# Editing a nanobody against a Winslowiella DUF2622 protein

The target is a DUF2622 domain-containing protein from Winslowiella, and the sequence shown may be just one domain of it. The modelled site lies mostly on helices, with neighbouring strands and loops completing it.

Target sequence: MANFTVRIELNQATYDDLERLHDLLLAAGYSNLIEDISGTRFYLPLKEYVLASNSSAQQVLKQVERIAASVRPDPKILVTEAVSRCWLLAER

Starting nanobody (VHH) sequence: QVQLVESGGGLAKPGGSLRLSCVATGTSIRLFILGWYRQAPGKDRELVAEIAIFDFTDYADSVKGRFTISRDDAKNAVYLQMSDLKSEDTAVYYCNIRRRTREGGEYVLYDYWGQGTRVTVSS

Folding the sequences together gives this model.
């Protein structure tokens, strides 16, 4: 089980495009919330999502590309397998 | 009013196969993450496999290469094909569907479980 952070940018996206991307990412198990050890949840910055998965980073990249490309062509995607994460974010 | 009905469990010999089925009523499964979990006596429930939109799958290491999860949205069903069964696969298997969505500006988690189907692998 590995923890991934995913950053996604769509070219020339409308607000409706971004909302659809968000809904599809949630349906695929991604979250725009990050949780600390006590279970408190925080909103990630815009364009960022997290996933805990047994998949490899390359598999996560292919999945996110299929989701994002279904909304707008030629998405920019970065997948990072996290060793540790620290943050200063708004509590949900 | 959402109900999940598992079937296909039973007795198998080591090396054998079983196919589990789970049919949902009361909701469409299309945007849900669908999964199979199992619980052996005296152990915690553990993830076996899950499948999401676009047939994205994730498997527990202990079942990779032996089990295959699949879905049929038209039949509102999720399946687990179990092959090369081992005694350690003996457990009650539970179907799960879950969905995180937004309602009224707040995130809502829908999470539904079946009652389970028993799988026993013994010589």
């Amino acid at each position: 089980m590995a923890n991934f952070t995913v950053r996604i940018e769509l070219n020339q996206a409308t607000y409706d495009d971004l909302e659809r991307l968000h809904d599809l990412l949630l349906a695929a198990g991604y979250s725009n919330l990050i949780e600390d050890i006590s279970g408190t949840r925080f909103y990630l910055p815009l364009k960022e999502y997290v996933l805990a998965s047994n998949s490899s980073a390359q598999q996560v990249l292919k999945q996110v590309e299929r989701i994002a490309a279904s909304v707008r062509p030629d998405p920019k995607i970065l997948v990072t397998e996290a060793v540790s994460r620290c943050w200063l974010l708004a509590e949900r | 009013q959402v109900q999940l009905v598992e079937s296909g469990g039973g007795l198998a010999k080591p090396g054998g196969s079983l196919r589990l089925s789970c049919v949902a009523t009361g909701t469409s499964i299309r945007l849900f993450i669908l999964g199979w979990y199992r619980q052996a006596p005296g152990k915690d429930r553990e993830l076996v496999a899950e499948i999401a939109i676009f047939d994205f799958t994730d498997y527990a290491d202990s079942v990779k290469g032996r089990f295959t999860i699949s879905r049929d949205d038209a039949k509102n069903a999720v399946y687990l094909q179990m092959s090369d069964l081992k005694s350690e696969d003996t457990a009650v298997y539970y179907c799960n569907i879950r969905r995180r969505t937004r309602e009224g500006g707040e995130y809502v988690l829908y999470d539904y479980w079946g009652q389970g189907t028993r799988v026993t692998v013994s010589s």

Every structure and binding outcome here is a computational prediction, and none comes from an assay. Residues are numbered sequentially along each chain and belong to the nanobody unless marked as the target's. Each mutant is made from, and compared with, the incumbent, the best design so far.

Mutant 1. Phe56 in CDR2 rests against target Ala28, Gln63, Arg66 and Ile67. What does changing Phe56 to Leu do? Prediction: The mutant is predicted to bind worse, so Phe56 stays. No reliable model of the complex emerges, leaving the leucine's contacts unknown. The smaller side chain may be unable to cover the patch that the ring spans.

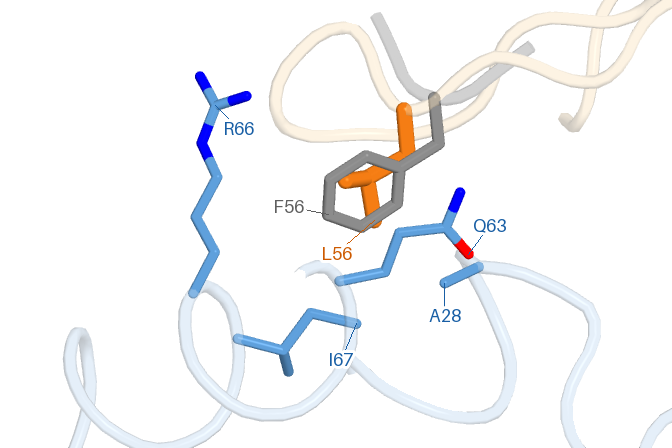
Phe56 to Leu, with the old side chain gray, the new one orange, and target Ala28, Gln63, Arg66 and Ile67 blue. These views use one predicted model apiece and draw its polar contacts as dashes; only those that persist from model to model count as bonds in the text.

Mutant 2. Tyr107 in CDR3 hydrogen-bonds to target His22 and Asn32 and lies against target His22 and Leu26. How does Tyr107 to Gln fare? Prediction: Predicted affinity is about the same, and the incumbent stands. Glutamine keeps the bond to target Asn32 and meets target Leu33, while Phe56 loses contact with target Ala28. The aromatic ring at 107 appears dispensable.

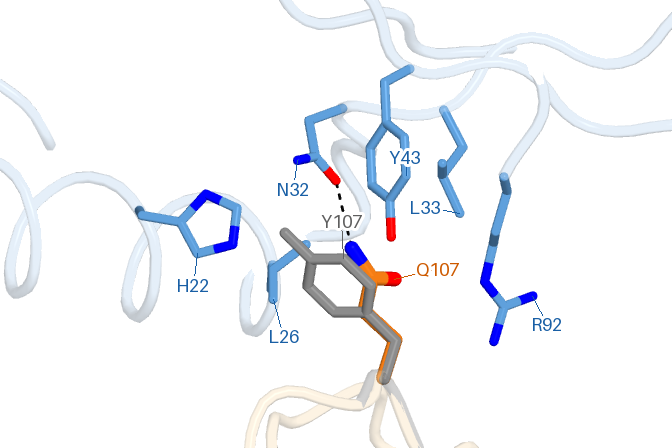
Tyr107 to Gln, among target His22, Leu26, Asn32 and Leu33.

Mutant 3. Arg100 in CDR3 sits close to target Arg41, which is also positively charged. What follows from Arg100 to Val? Prediction: Predicted affinity rises, and this mutant becomes the incumbent. Valine only grazes target Leu26, so the gain probably owes more to relief of charge repulsion than to new packing.

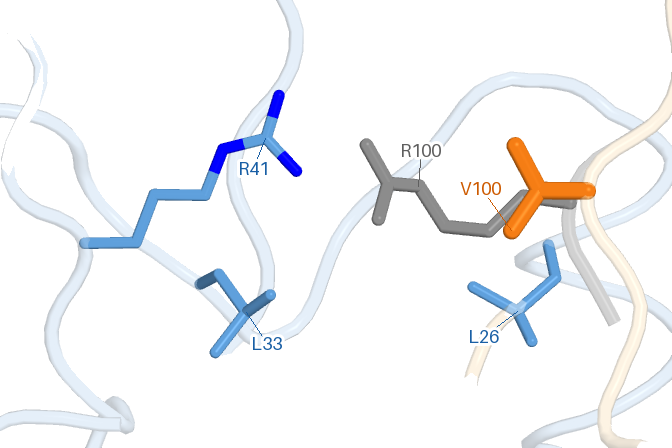
Arg100 to Val, with target Leu26, Leu33 and Arg41.

Mutant 4. Asp58 in CDR2 hydrogen-bonds to target Ser53 and the backbone of target Asn54, against which it also packs. Val100 grazes target Leu26. What if Asp58 to Asn is combined with Val100 to Gln? Prediction: The pair is predicted to bind worse, and neither edit is kept. Asn58 makes no lasting contact, while Gln100 lies against target Leu26. Lost hydrogen bonds or a polar amide beside leucine could be responsible; this mutant cannot separate them.

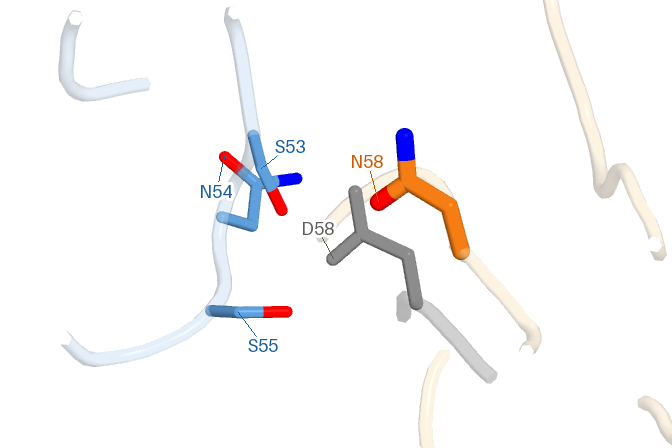
Asp58 to Asn, with target Ser53, Asn54 and Ser55.

Mutant 5. Leu31 in CDR1 leans on target Ala27. What is the effect of Leu31 to Met? Prediction: Predicted affinity rises, and Met31 joins Val100 in the incumbent. Methionine brushes target Asp23, Leu24 and Ala27. Its flexible, unbranched chain may follow the helix surface more easily, though such light contacts do not fully explain the gain.

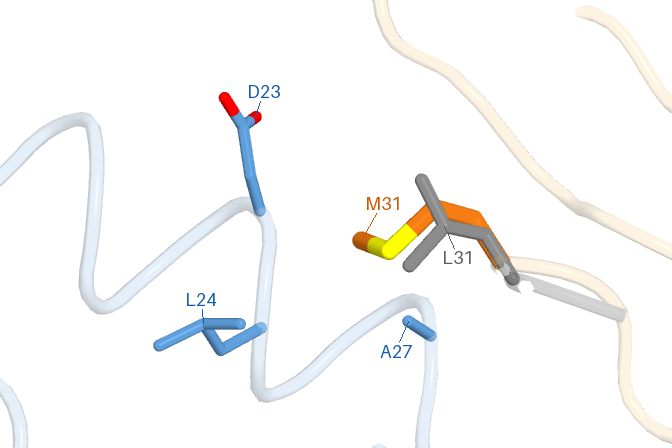
Leu31 to Met, beside target Asp23, Leu24 and Ala27.

Mutant 6. In CDR3, Arg102 forms a salt bridge with target Glu19 and rests on target His22, while Gly105 has no stable partner. What do Arg102 to Ile and Gly105 to Ala do together? Prediction: Predicted affinity falls, and both are dropped. Ile102 packs against target His22 and Leu26, Ala105 remains unengaged, and Ile33 gains contact with target Gly29. The lost salt bridge may outweigh the added packing, or the loop may need glycine's flexibility.

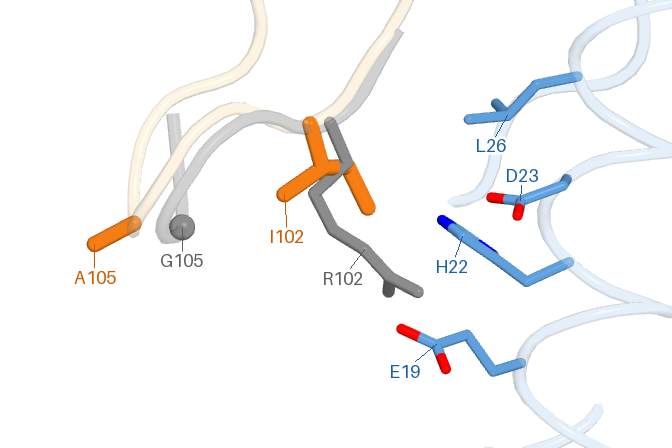
Arg102 to Ile and Gly105 to Ala, with target Glu19, His22, Asp23 and Leu26.

Mutant 7. In the present incumbent, Phe56 touches target Gln63, Arg66 and Ile67. How does Phe56 to Leu fare with Met31 and Val100 in place? Prediction: It is again predicted to bind worse and is set aside. Leucine reaches target Gln63 and Ile67 but misses target Arg66. A flat ring can lie along an arginine side chain, which may be phenylalanine's advantage here.

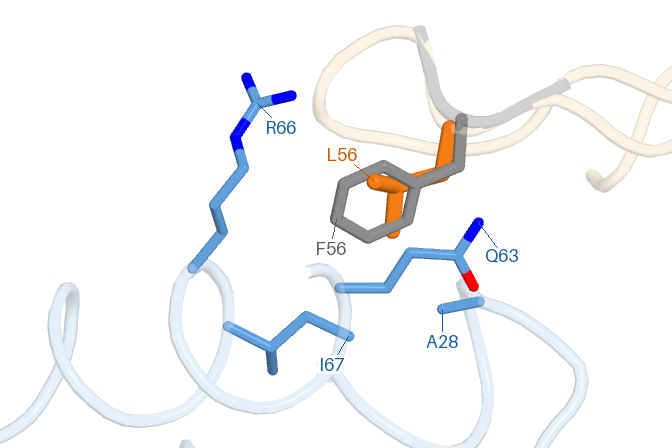
Phe56 to Leu, with target Ala28, Gln63, Arg66 and Ile67.

Mutant 8. Thr57 in CDR2 makes only glancing contact with target Gln63. What comes of Thr57 to Trp? Prediction: Predicted affinity falls, so threonine remains. Tryptophan finds no consistent partner on the target. The contacts explain little, but the bulky ring might disturb the shape of CDR2.

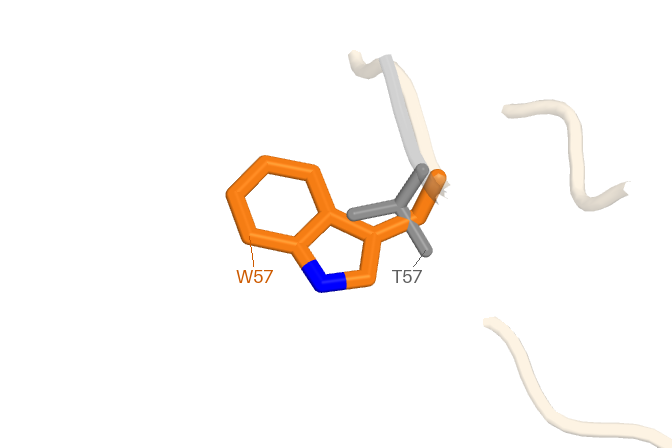
Thr57 to Trp, with no target residue near enough to be drawn.

Mutant 9. Asp58 still hydrogen-bonds to target Ser53 and the backbone of target Asn54. What does Asp58 to Asn do alone? Prediction: Predicted affinity is essentially unchanged, and the incumbent keeps Asp58. Asparagine holds no persistent contact, and Met31 settles against target Leu24. Either the aspartate's bonds are worth little or the new packing offsets their loss. This points toward Gln100 as the liability in mutant 4, although that design lacks Met31.

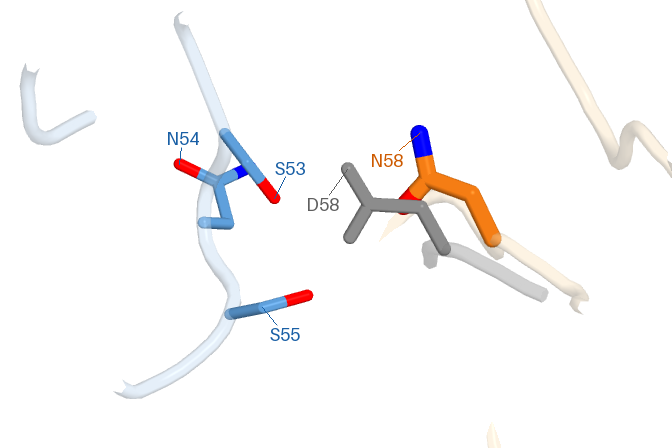
Asp58 to Asn, beside target Ser53, Asn54 and Ser55.

Mutant 10. Ile53 in CDR2 nestles against target Leu24, Ala27 and Ala28. What happens with Ile53 to Leu? Prediction: The mutant is predicted to bind far worse and is discarded. Leucine retains only target Ala27, although Ile33 picks up target Gly29. The isomers are alike in size and hydrophobicity, so the fit probably depends on where the side chain branches.

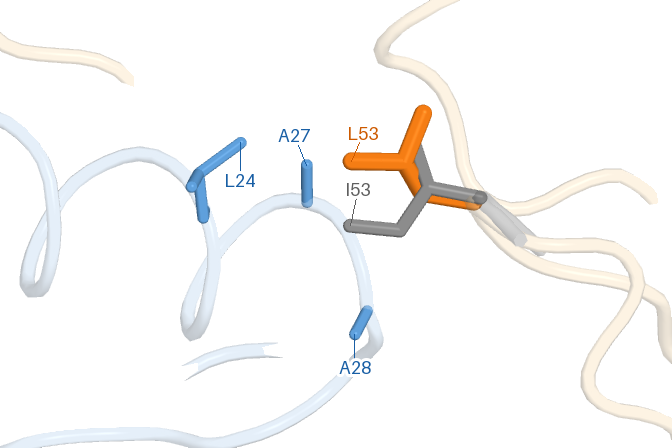
Ile53 to Leu, with target Leu24, Ala27 and Ala28.

Mutant 11. Phe54 in CDR2 lies against target Arg66 and Ile67. How does Phe54 to Ile compare? Prediction: Predicted affinity falls sharply, and Phe54 is retained. Isoleucine merely skims the same residues. Hydrophobicity alone seems insufficient without the reach and broad face of the ring.

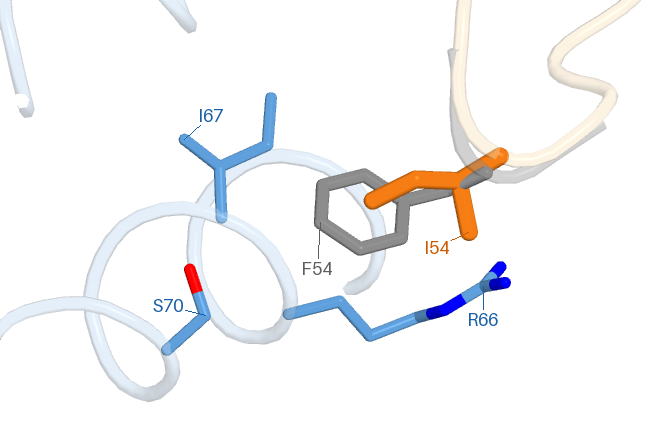
Phe54 to Ile, with target Arg66, Ile67 and Ser70.

Mutant 12. Phe54 covers target Arg66 and Ile67, and the backbone of Tyr59 in CDR2 hydrogen-bonds to target Asn54. What results from Phe54 to Asn with Tyr59 to Leu? Prediction: The design is predicted to bind far worse, and neither edit carries forward. It cannot be placed on the target with confidence, so its contacts are unknown. Given mutant 11, losing the Phe54 ring is a plausible cause, but the edits are not separated here.

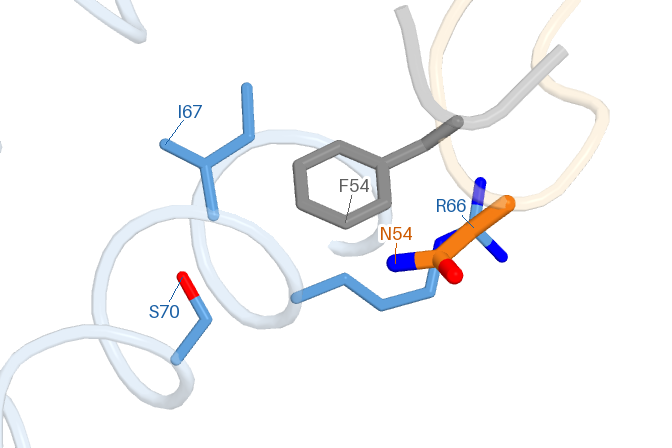
Phe54 to Asn, with target Arg66, Ile67 and Ser70.

Mutant 13. Ala52 in CDR2 lightly touches target Ala27 and Ala28, and Leu109 in CDR3 has no regular contact. What do Ala52 to Ser and Leu109 to Glu bring? Prediction: Predicted affinity rises, and both enter the incumbent. Ser52 sits against target Ala28, and Glu109 forms a salt bridge with target Arg41. A benefit from that charge pairing would agree with mutant 3, but either edit, or both, could supply the gain.

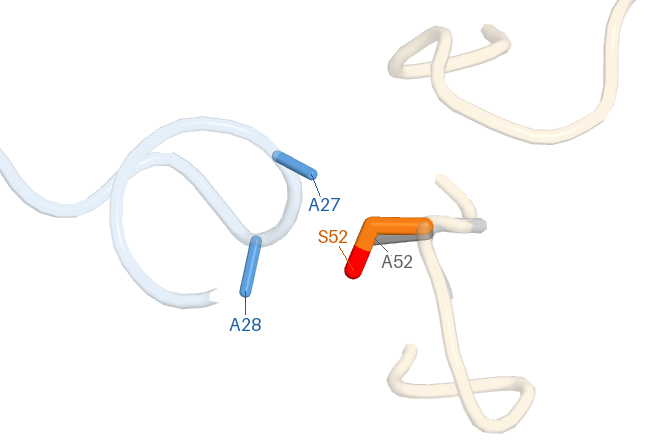
Ala52 to Ser, beside target Ala27 and Ala28.

Mutant 14. Arg102 now rests on target His22 without its earlier salt bridge, and Gly105 remains unengaged. What is the effect of Arg102 to Ser plus Gly105 to Ser? Prediction: The mutant is predicted to bind worse, so the incumbent holds. Ser102 hydrogen-bonds to target His22, and Ser105 brushes target Tyr43. Tyr107 loses its own bond to that histidine and meets target Leu33. As in mutant 6, the cost could lie in losing either the long, charged arginine or the flexible glycine.

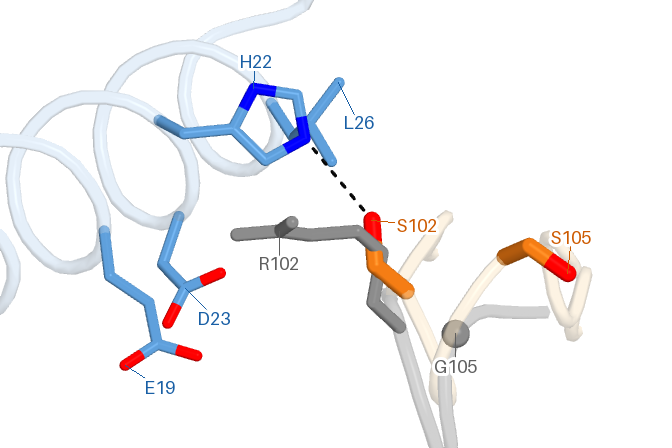
Arg102 to Ser and Gly105 to Ser, with target Glu19, His22, Asp23 and Leu26.

Mutant 15. Tyr59 hydrogen-bonds through its backbone to target Asn54. What does Tyr59 to Gly do? Prediction: Predicted affinity stays about level, and the edit is not adopted. Glycine makes the same bond, which needs no side chain. The tyrosine ring seems to add little, strengthening the suspicion that position 54 accounts for mutant 12.

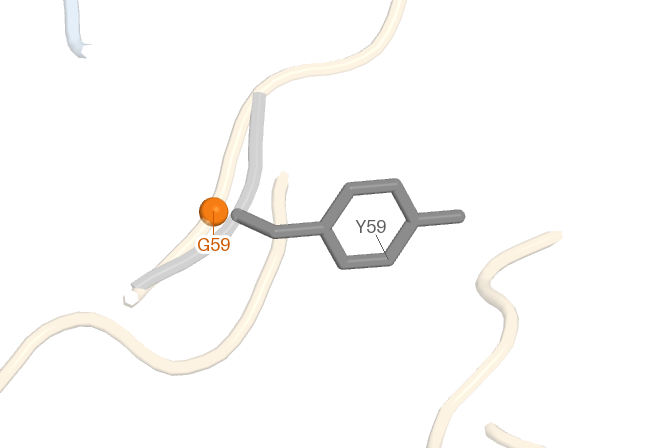
Tyr59 to Gly, with no target residue close enough to appear.

Mutant 16. Ile53 remains seated on target Leu24, Ala27 and Ala28. How does Ile53 to Tyr fare? Prediction: Predicted affinity falls steeply, and isoleucine stays. Tyrosine makes only faint contact with target Leu24 and Ala27. Like leucine, it loses target Ala28, suggesting that this patch selects for isoleucine's shape and that extra bulk is no substitute.

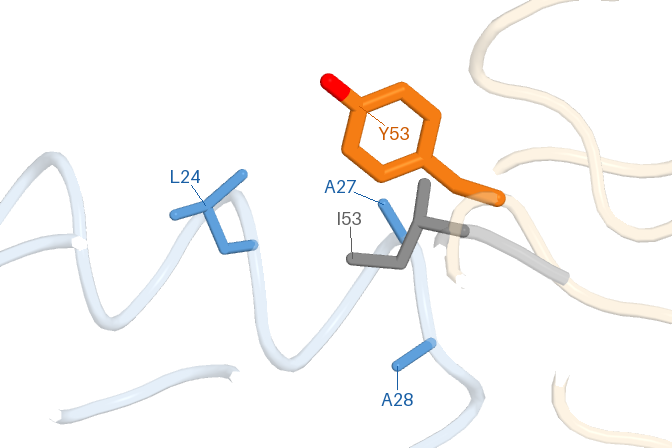
Ile53 to Tyr, with target Leu24, Ala27 and Ala28.

Mutant 17. Asp58 retains its hydrogen bonds to target Ser53 and Asn54 and its packing against the latter. What follows from Asp58 to His? Prediction: The mutant is predicted to bind worse and is not kept. Histidine touches target Asn54 without those bonds. Ser52 trades target Ala28 for a hydrogen bond to target Gln63, Phe56 leaves target Ala28 and Ile67 for target Lys62, and Arg102 regains its salt bridge with target Glu19. The larger ring may nudge CDR2 off its preferred seat.

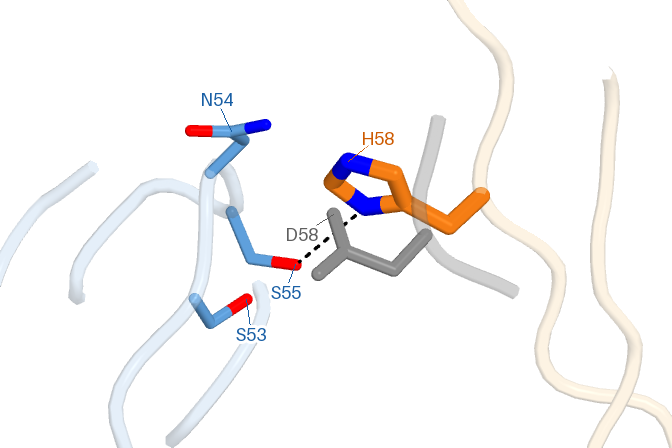
Asp58 to His, with target Ser53, Asn54 and Ser55.

Mutant 18. Starting from the same bonds to target Ser53 and Asn54, what does Asp58 to Val do? Prediction: Predicted affinity falls, leaving the incumbent in place. Valine skims target Ser53, Asn54 and Ser55. Ser52 and Phe56 change partners as in mutant 17, and Tyr107 gains target Leu33. Since asparagine loses the hydrogen bonds without penalty in an earlier incumbent, the likelier problem with histidine and valine is that their shapes unsettle neighbouring CDR2 packing.

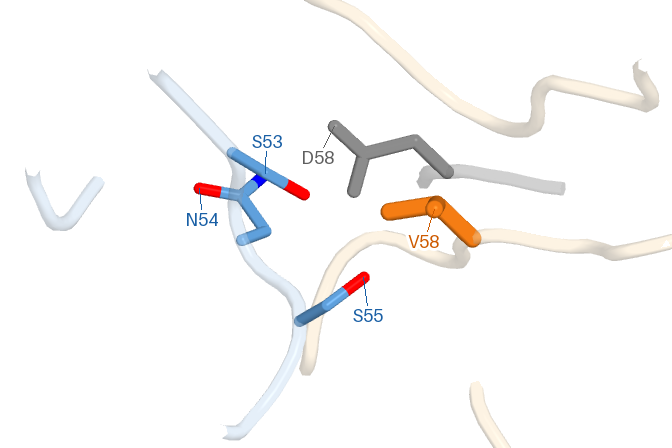
Asp58 to Val, with target Ser53, Asn54 and Ser55.

The best design overall is mutant 13, which carries Leu31 to Met, Ala52 to Ser, Arg100 to Val and Leu109 to Glu. It is predicted to bind far better than the starting nanobody, and its interface is modelled with moderate confidence.

Final sequence: QVQLVESGGGLAKPGGSLRLSCVATGTSIRMFILGWYRQAPGKDRELVAEISIFDFTDYADSVKGRFTISRDDAKNAVYLQMSDLKSEDTAVYYCNIRRVTREGGEYVEYDYWGQGTRVTVSS

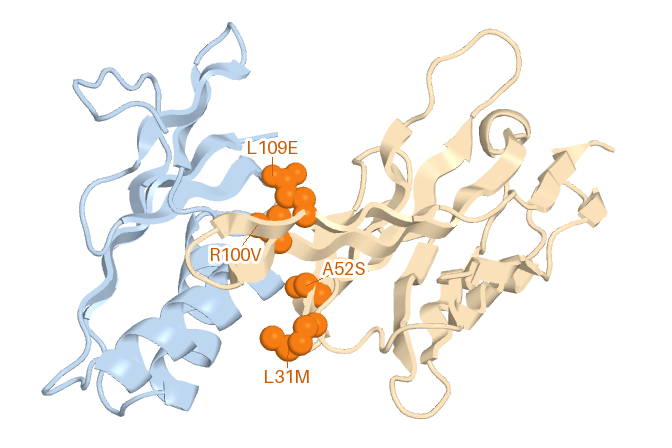
The whole final complex, with the target pale blue, the nanobody pale orange and the side chains that differ from the start as orange spheres.

The predictions favor a binder whose CDR2 fits closely against the target's helices. That means isoleucine at 53 on target Leu24, Ala27 and Ala28, and phenylalanines at 54 and 56 over target Arg66 and Ile67. Even conservative hydrophobic swaps lower predicted affinity here, most severely at 53 and 54. Position 58 suits a small polar residue, aspartate or asparagine, while position 59 appears to contribute through its backbone. In CDR1, methionine is preferred to leucine at 31.

Near target Arg41, the predictions favor removing positive charge, with valine at 100. They also favor glutamate at 109 together with serine at 52, edits tested only as a pair. Position 107 accepts tyrosine or glutamine, both of which hydrogen-bond to target Asn32. The choices to avoid are arginine at 100, tryptophan at 57, histidine or valine at 58, replacing Arg102 and Gly105 together, and above all reshaping Ile53 or Phe54.